User: The target is a PaaI family thioesterase.

Target sequence: MQAIDLIDDHRPEIRLAIERMPATRLLALKVLGLGEGVSLLEMAIRPEITFDGRNVQGGIVGTLADYAAVSAANTVMPAGWAASTTGIEVHNLEPACGVRLLAVGRSIRSGRGLSLGEARVYAQAEDGPVGDPTTHRLVAVAMATCRGFALEQRSRS

Starting minibinder: SNAKLELLEEILEVYKEKFKKFGFSKEEAREYLDELAEVFKKHVKGSGLSDEEAKELVDSIIEEID

This is the structural model for those sequences.
Amino acid sequence: MQAIDLIDDHRPEIRLAIERMPATRLLALKVLGLGEGVSLLEMAIRPEITFDGRNVQGGIVGTLADYAAVSAANTVMPAGWAASTTGIEVHNLEPACGVRLLAVGRSIRSGRGLSLGEARVYAQAEDGPVGDPTTHRLVAVAMATCRGFALEQRSRS
Amino acid sequence: SNAKLELLEEILEVYKEKFKKFGFSKEEAREYLDELAEVFKKHVKGSGLSDEEAKELVDSIIEEID
């Protein structure tokens, strides 16, 4: 069992920022764990995100991967700083089908300038406990380059 | 098959280029590349990747990192 099952949600501002995004609601994306340079996200496989009623469209798999990599990077940014993706490379390895996708994000290198995150996307075949996400079928890997920026107080204008 | 080996090689090249850009040492890079190769062997159906092939590929990528 990996530390993902033990991740404390010690960065509630990041989870909240994700949950407030209209895109997160559109995708029905859920944050299952977040902190210490790691993220675990979930997206139910629904016909609306598939290209044939069964297999998730590759760009949507990539969107989940981006969320995972960037949110993991944000958990280790210095206080008052955030990171946003400047580029992402996604490799789709297997058809993304089943009941849900699970994305594990990991910060590889962090800093105020450029930072590097990765994501691995797994497909859970049948309903049941998530368990260790890495025991499910790996369907994509991604690397994201992120740029840090300072979060402004409302008075800086 | 060879197609799966080629895919792993392509992915490892992406990691290599990022590691060079971010100033990773060979030791730091090996940790991630060995892990990725193991994940690939374990999870990608029909890969046919042997331990020896994985090690050789990772070693060749590592040699290109400062």
């Amino acid at each position: 069992m990996q530390a993902i099952d033990l991740i404390d949600d010690h960065r509630p501002e990041i989870r909240l920022a994700i949950e407030r995004m209209p895109a997160t609601r559109l995708l029905a994306l859920k944050v299952l764990g977040l902190g210490e340079g790691v993220s675990l996200l979930e997206m139910a496989i629904r016909p609306e995100i598939t290209f044939d009623g069964r297999n998730v469209q590759g760009g949507i798999v990539g969107t989940l991967a981006d969320y995972a990599a960037v949110s993991a990077a944000n958990t280790v940014m210095p206080a008052g700083w955030a990171a946003s993706t400047t580029g992402i490379e996604v490799h789709n390895l297997e058809p993304a089908c089943g009941v849900r996708l699970l994305a594990v994000g990991r910060s590889i290198r962090s800093g105020r300038g450029l930072s590097l995150g990765e994501a691995r996307v797994y497909a859970q075949a049948e309903d049941g406990p998530v368990g260790d996400p890495t025991t499910h079928r790996l369907v994509a890997v991604a690397m994201a380059t992120c740029r840090g920026f300072a979060l402004e107080q409302r008075s800086r204008s | 098959s060879n197609a799966k080996l080629e895919l792993l090689e392509e992915i490892l090249e992406v990691y290599k280029e990022k590691f060079k850009k971010f100033g990773f040492s060979k030791e730091e890079a090996r940790e991630y590349l060995d892990e990725l190769a193991e994940v690939f062997k374990k999870h990608v159906k029909g890969s046919g990747l042997s331990d020896e092939e994985a090690k050789e590929l990772v070693d060749s990528i590592i040699e290109e990192i400062d």

Reply: All structures and binding outcomes here are computed predictions, with no measurements behind them.

User: What do Y32R and H43R do to the binder?

Reply: Binder Tyr32 rests on target Arg106 and Ile108, while His43 touches target Leu138 and hydrogen-bonds to the backbone of Thr134 and His136. Predicted affinity increases, and this design becomes the parent sequence, the base for further replacements. Arg43 hydrogen-bonds to the target backbone at Thr134 and Thr135, and its main chain pairs with that of Leu138. That may outweigh placing Arg32 near the similarly charged target Arg106, though neither replacement is tested alone.

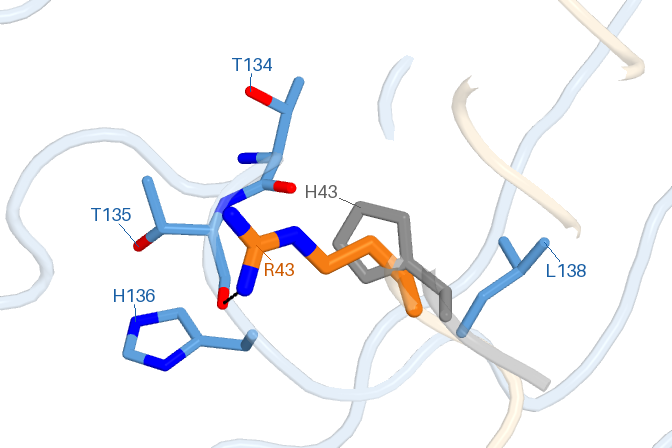
H43R beside target Thr134, Thr135, His136 and Leu138, with the old side chain gray, the new one orange and target residues blue. Dashes in these pictures mark polar contacts in a single prediction; the text goes by what most predictions agree on, which may be fewer bonds.

User: What about L7W, K18V, F24W and R43Q?

Reply: Binder Leu7 touches target Leu93, Lys18 forms a salt bridge with target Glu89, Phe24 covers target Ile108 and Arg109, and Arg43 holds the backbone around target Thr134. The design is predicted to bind far worse and is dropped. It has no reliable placement on the target, so lost polar contacts and crowding by the tryptophans are only possible explanations.

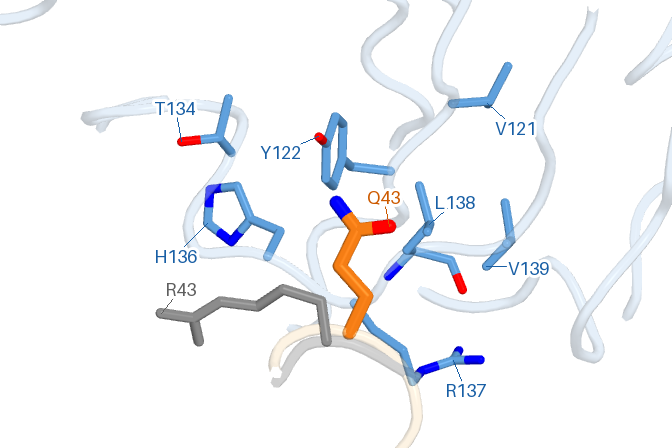
R43Q laid onto the parent's pose, near target Tyr122, Thr134, His136 and Leu138.

User: How do V14S, E35D and K45A fare?

Reply: Binder Val14 lies against target Glu89, His91 and Met143. Glu35 pairs with target Arg106 and Arg120, and Lys45 contacts target Glu94 and Arg137. Together the replacements are predicted to be helpful, and all are kept. Ser14 hydrogen-bonds to Glu89, Asp35 retains the Arg120 salt bridge, and Ala45 only grazes the target. A hydroxyl plausibly suits the neighboring carboxylate better than valine's methyl groups do.

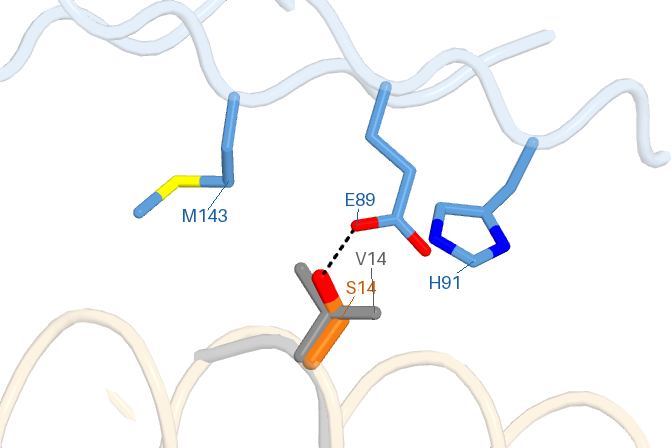
V14S with target Glu89, His91 and Met143.

User: And L7R, D35T and V44I?

Reply: Binder Leu7 sits on target Leu93, Asp35 pairs with target Arg120, and Val44 touches target Glu94 and Leu138. Predicted affinity decreases sharply, so the parent sequence stays. The binder shifts: Arg7 reaches the backbone of target Asn92, but Thr35 hardly meets Arg120 and Ile44 has no lasting contact. Binder Lys4 and Tyr15 also lose their bonds to target Glu94 and Glu118, respectively. New salt bridges elsewhere apparently fail to compensate.

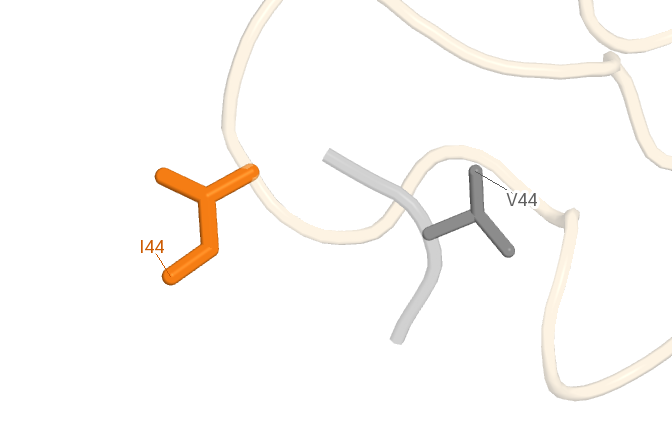
V44I with the old binder laid onto the new pose and no target residue close enough to draw.

User: What happens with K18Y, F24Y, L36I and F40M?

Reply: Binder Lys18 pairs with target Glu89, and Phe24 lies on target Ile108, Arg109 and Leu116. Leu36 brushes target Arg120 and Val141, while Phe40 meets target Leu93. This design is far inferior by the score and is set aside. No dependable pose emerges to explain why, although tyrosine cannot supply the charge that Lys18 offers Glu89.

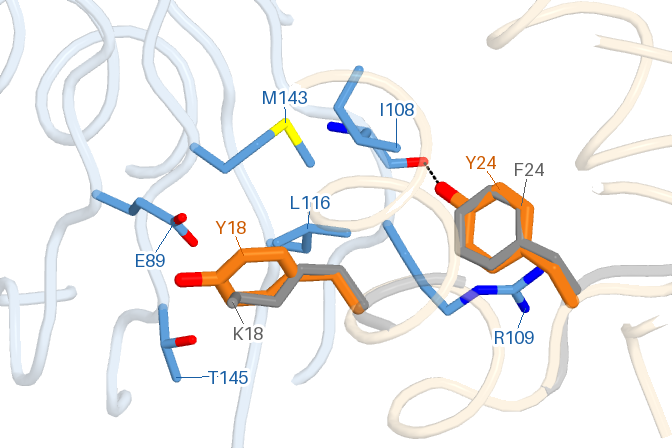
K18Y and F24Y with target Glu89, Ile108, Arg109, Leu116 and Met143.

User: What is the effect of G23A, L36R and V39I?

Reply: All three binder residues make only glancing contact: Gly23 with target Arg109, and Leu36 and Val39 around target Arg120. The combination is predicted to be very harmful and is discarded. The pose is uncertain, but Arg36 might repel Arg120, or the binder's loop might need glycine's backbone freedom.

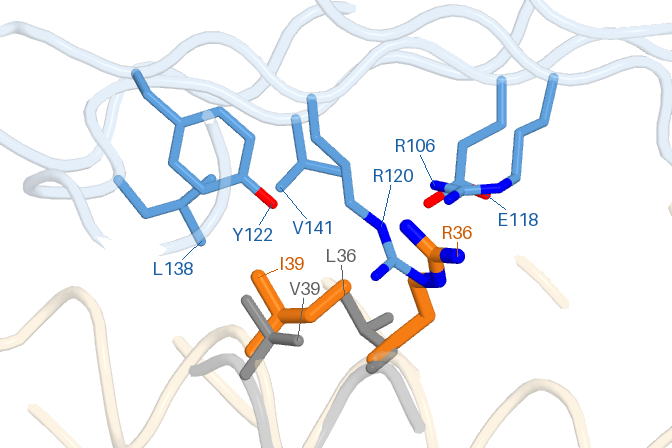
L36R and V39I laid onto the parent's pose, near target Arg120, Tyr122, Leu138 and Val141.

User: How about F24I with V39D?

Reply: Binder Phe24 contacts target Ile108, Arg109 and Leu116, whereas Val39 just skims target Arg120, Tyr122 and Leu138. The design is predicted to bind better and becomes the parent sequence. Asp39 gains a salt bridge to Arg120 and a hydrogen bond to Tyr122, suggesting that an acid suits this polar patch. Ile24 still touches Ile108 and Arg109, and binder Phe19 now settles on Ile108 and Leu116, so either replacement could contribute.

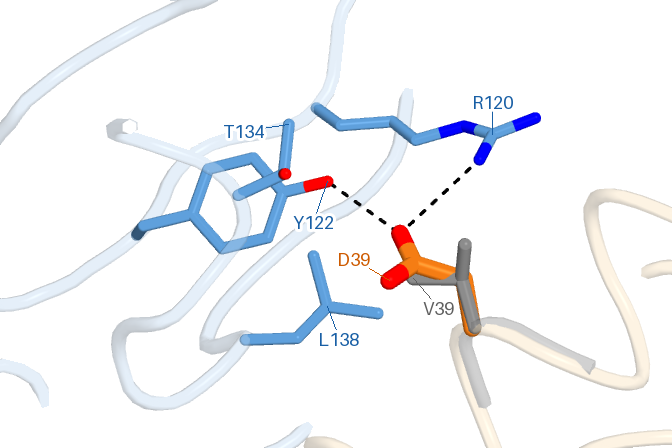
V39D with target Arg120, Tyr122, Thr134 and Leu138.

User: What comes of I11N and K21I?

Reply: Binder Ile11 nestles against target His91 and Val141, and Lys21 scarcely reaches target Leu114. There is a large decrease in predicted affinity, and neither replacement is kept. Asn11 hydrogen-bonds to His91 but leaves Val141, while Ile21 makes no stable contact. The salt bridges from binder Glu28 and Asp35 to target Arg109 and Arg120 also disappear. The new hydrogen bond may be poor compensation for lost nonpolar packing.

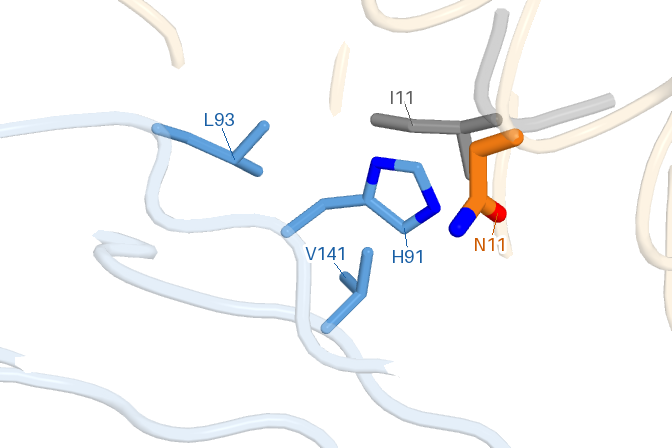
I11N with target His91, Leu93 and Val141.

User: What about L7Q, Y15F, K42L and E64K?

Reply: Binder Leu7 touches target Leu93, and Tyr15 hydrogen-bonds to target Glu118 while resting on Met143. Lys42 and Glu64 have no regular target partners. This design is superior by the score, and all four replacements enter the parent sequence. Gln7 keeps Leu93 and adds a hydrogen bond to the backbone of target Asn92. Phe15 lies on target Val141, Ala142 and Met143, a nonpolar surface that may favor a ring without a hydroxyl. Leu42 and Lys64 remain unengaged, though indirect effects are possible.

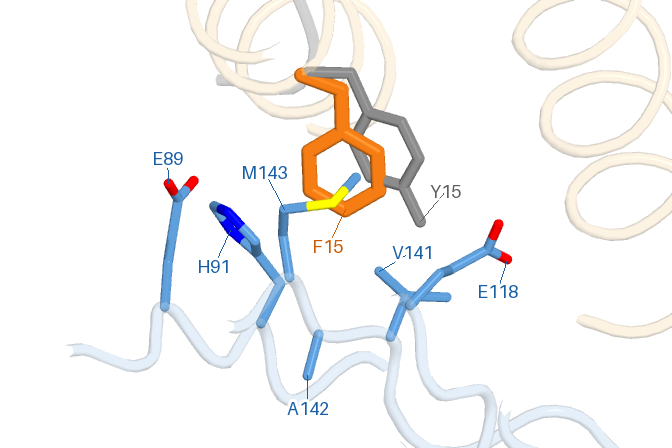
Y15F with target Glu118, Val141, Ala142 and Met143.

User: And F15I, F19Y, F40K and R43Q?

Reply: Binder Phe15 covers that nonpolar surface, and Phe19 touches target Ile108, Leu116 and Met143. Phe40 meets target Leu93, while Arg43 grips target Thr134, Thr135 and Leu138. The design is predicted to bind much worse, leaving the parent sequence unchanged. Tyr19 preserves its contacts, but Ile15 keeps only Met143, and Lys40 and Gln43 disengage. The loss probably reflects thinner packing at several sites.

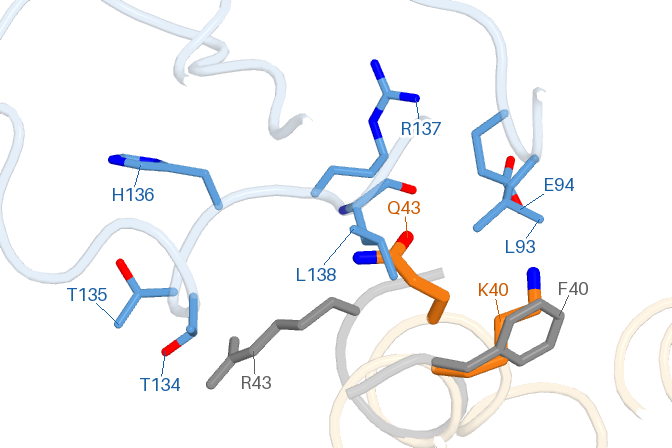
R43Q and F40K with target Leu93, Thr134, Thr135 and Leu138.

User: What do K4E, F22Y, D39Q and L42V do?

Reply: Binder Lys4 and Asp39 form salt bridges with target Glu94 and Arg120, respectively. Phe22 lies across target Leu114, Ser115 and Leu116, and Leu42 has no steady partner. These replacements are predicted to be strongly harmful and are not kept. The binder cannot be placed with confidence, but reversing one paired charge and neutralizing another is a plausible cause.

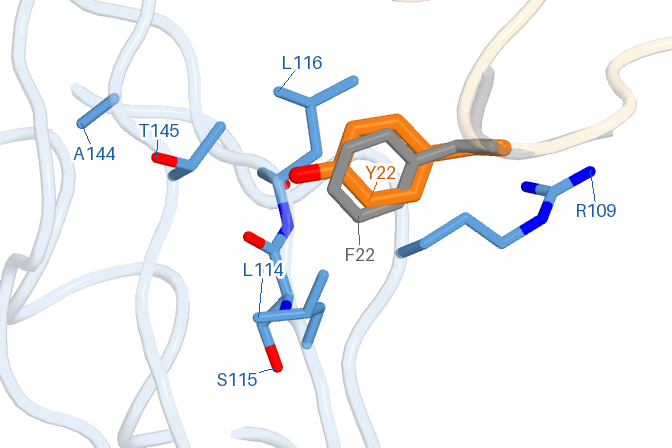
F22Y laid onto the parent's pose, near target Arg109, Leu114, Ser115 and Leu116.

User: How do Q7S, I11L, V44W and A45H compare?

Reply: Binder Gln7 contacts target Asn92 and Leu93, and Ile11 touches target His91 and Val141. Val44 sits against target Leu93, Glu94 and Leu138, with Ala45 brushing Glu94 and Arg137. By the score the design is greatly inferior, so the parent sequence stands. Trp44 hydrogen-bonds to Glu94 and His45 leans on Arg137, but Ser7 loses contact and Leu11 misses Val141. Gains in the loop seemingly cannot offset losses along the first helix.

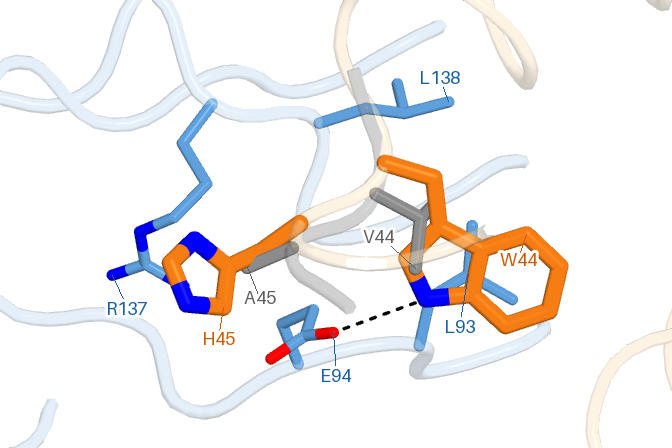
V44W and A45H with target Leu93, Glu94, Arg137 and Leu138.

User: What happens with I11V and F40Y?

Reply: Binder Ile11 rests on target His91 and Val141, and Phe40 on target Leu93. Predicted affinity is about unchanged, and the parent sequence is retained. Both new side chains keep those partners, probably because valine preserves isoleucine's branching near the backbone and tyrosine preserves the aromatic ring.

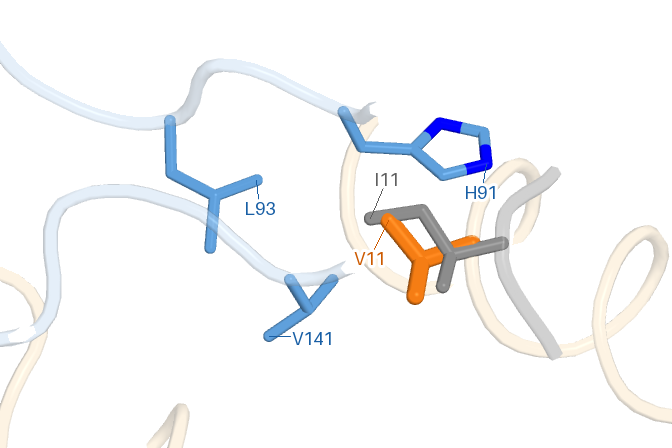
I11V with target His91, Leu93 and Val141.

User: And I11V with R43N and A45E?

Reply: Binder Ile11 again starts on target His91 and Val141, Arg43 holds target Thr134, Thr135 and Leu138, and Ala45 grazes target Glu94 and Arg137. The set is predicted to be harmless, but is not carried forward. Val11 keeps its partners, and Asn43 retains the backbone bonds to Thr134 and Leu138. Glu45 forms a salt bridge with Arg137 while approaching the negative Glu94, effects that may cancel.

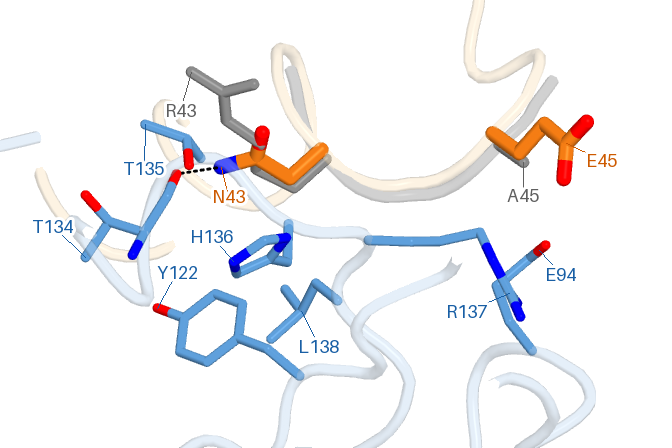
R43N and A45E with target Glu94, Thr134, Arg137 and Leu138.

User: What about K21P and L36F?

Reply: Binder Lys21 has no persistent contact, while Leu36 leans on target Arg120. Predicted affinity decreases greatly, and the design is dropped. Phe36 touches target Val141 instead, and binder Gln7 loses target Asn92 and Leu93. Pro21 stays off the target but may distort the first helix, an effect that cannot be separated from the added bulk of Phe36.

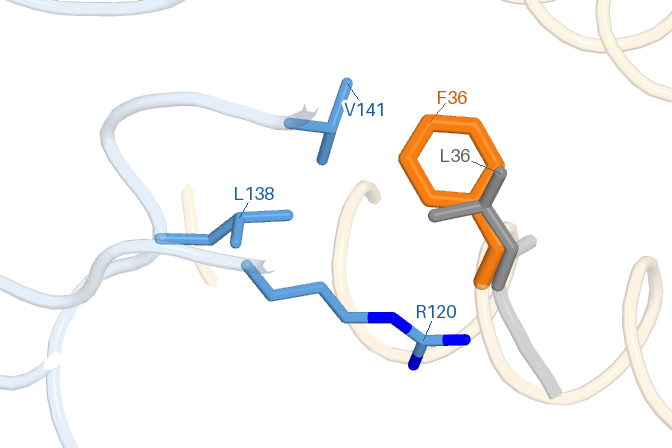
L36F with target Arg120, Leu138 and Val141.

User: How do S50T and I61A fare?

Reply: Neither binder Ser50, in a loop, nor Ile61, in the third helix, steadily touches the target. The design is predicted to bind about as well as the parent sequence, which stays. The new residues also lie outside the interface, which likely explains the indifference.

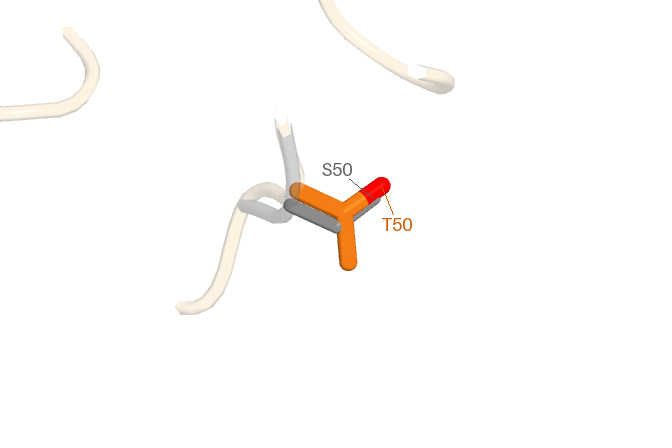
S50T, with no target residue close enough to draw.

User: Which design is best overall?

Reply: It is the one combining L7Q, V14S, Y15F, F24I, Y32R, E35D, V39D, K42L, H43R, K45A and E64K. It is predicted to bind far better than the start, with a confidently modelled interface.

Its sequence: SNAKLEQLEEILESFKEKFKKFGISKEEARERLDDLAEDFKLRVAGSGLSDEEAKELVDSIIEKID

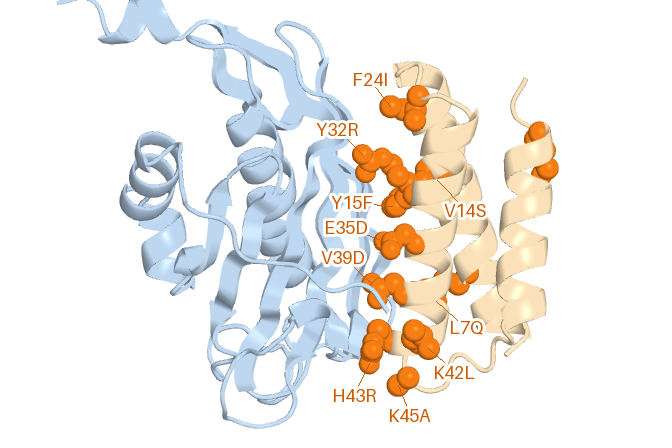
The whole final complex, with the target pale blue, the binder pale orange and side chains that differ from the start as orange spheres.

User: What does this target want from a binder?

Reply: The predictions favor nonpolar packing on the target's strands. That means isoleucine or valine at binder position 11 against target His91 and Val141, and phenylalanines at 15, 19 and 22 across the surface around target Met143 and Leu116. An aromatic ring at 40 and valine at 44 cover target Leu93.

Around this core, they favor matched polar partners: binder Lys4 and Lys18 for target Glu94 and Glu89, Glu28 for target Arg109, and Asp35 and Asp39 for target Arg120. Binder Ser14 offers Glu89 a hydroxyl, while Gln7 and arginine or asparagine at 43 bond to the target's backbone.

They disfavor designs that remove those paired charges, make position 11 polar, strip the rings from 15 and 40, replace Leu36 or put proline in the first helix. Because the replacements come in groups, each of these preferences remains an inference.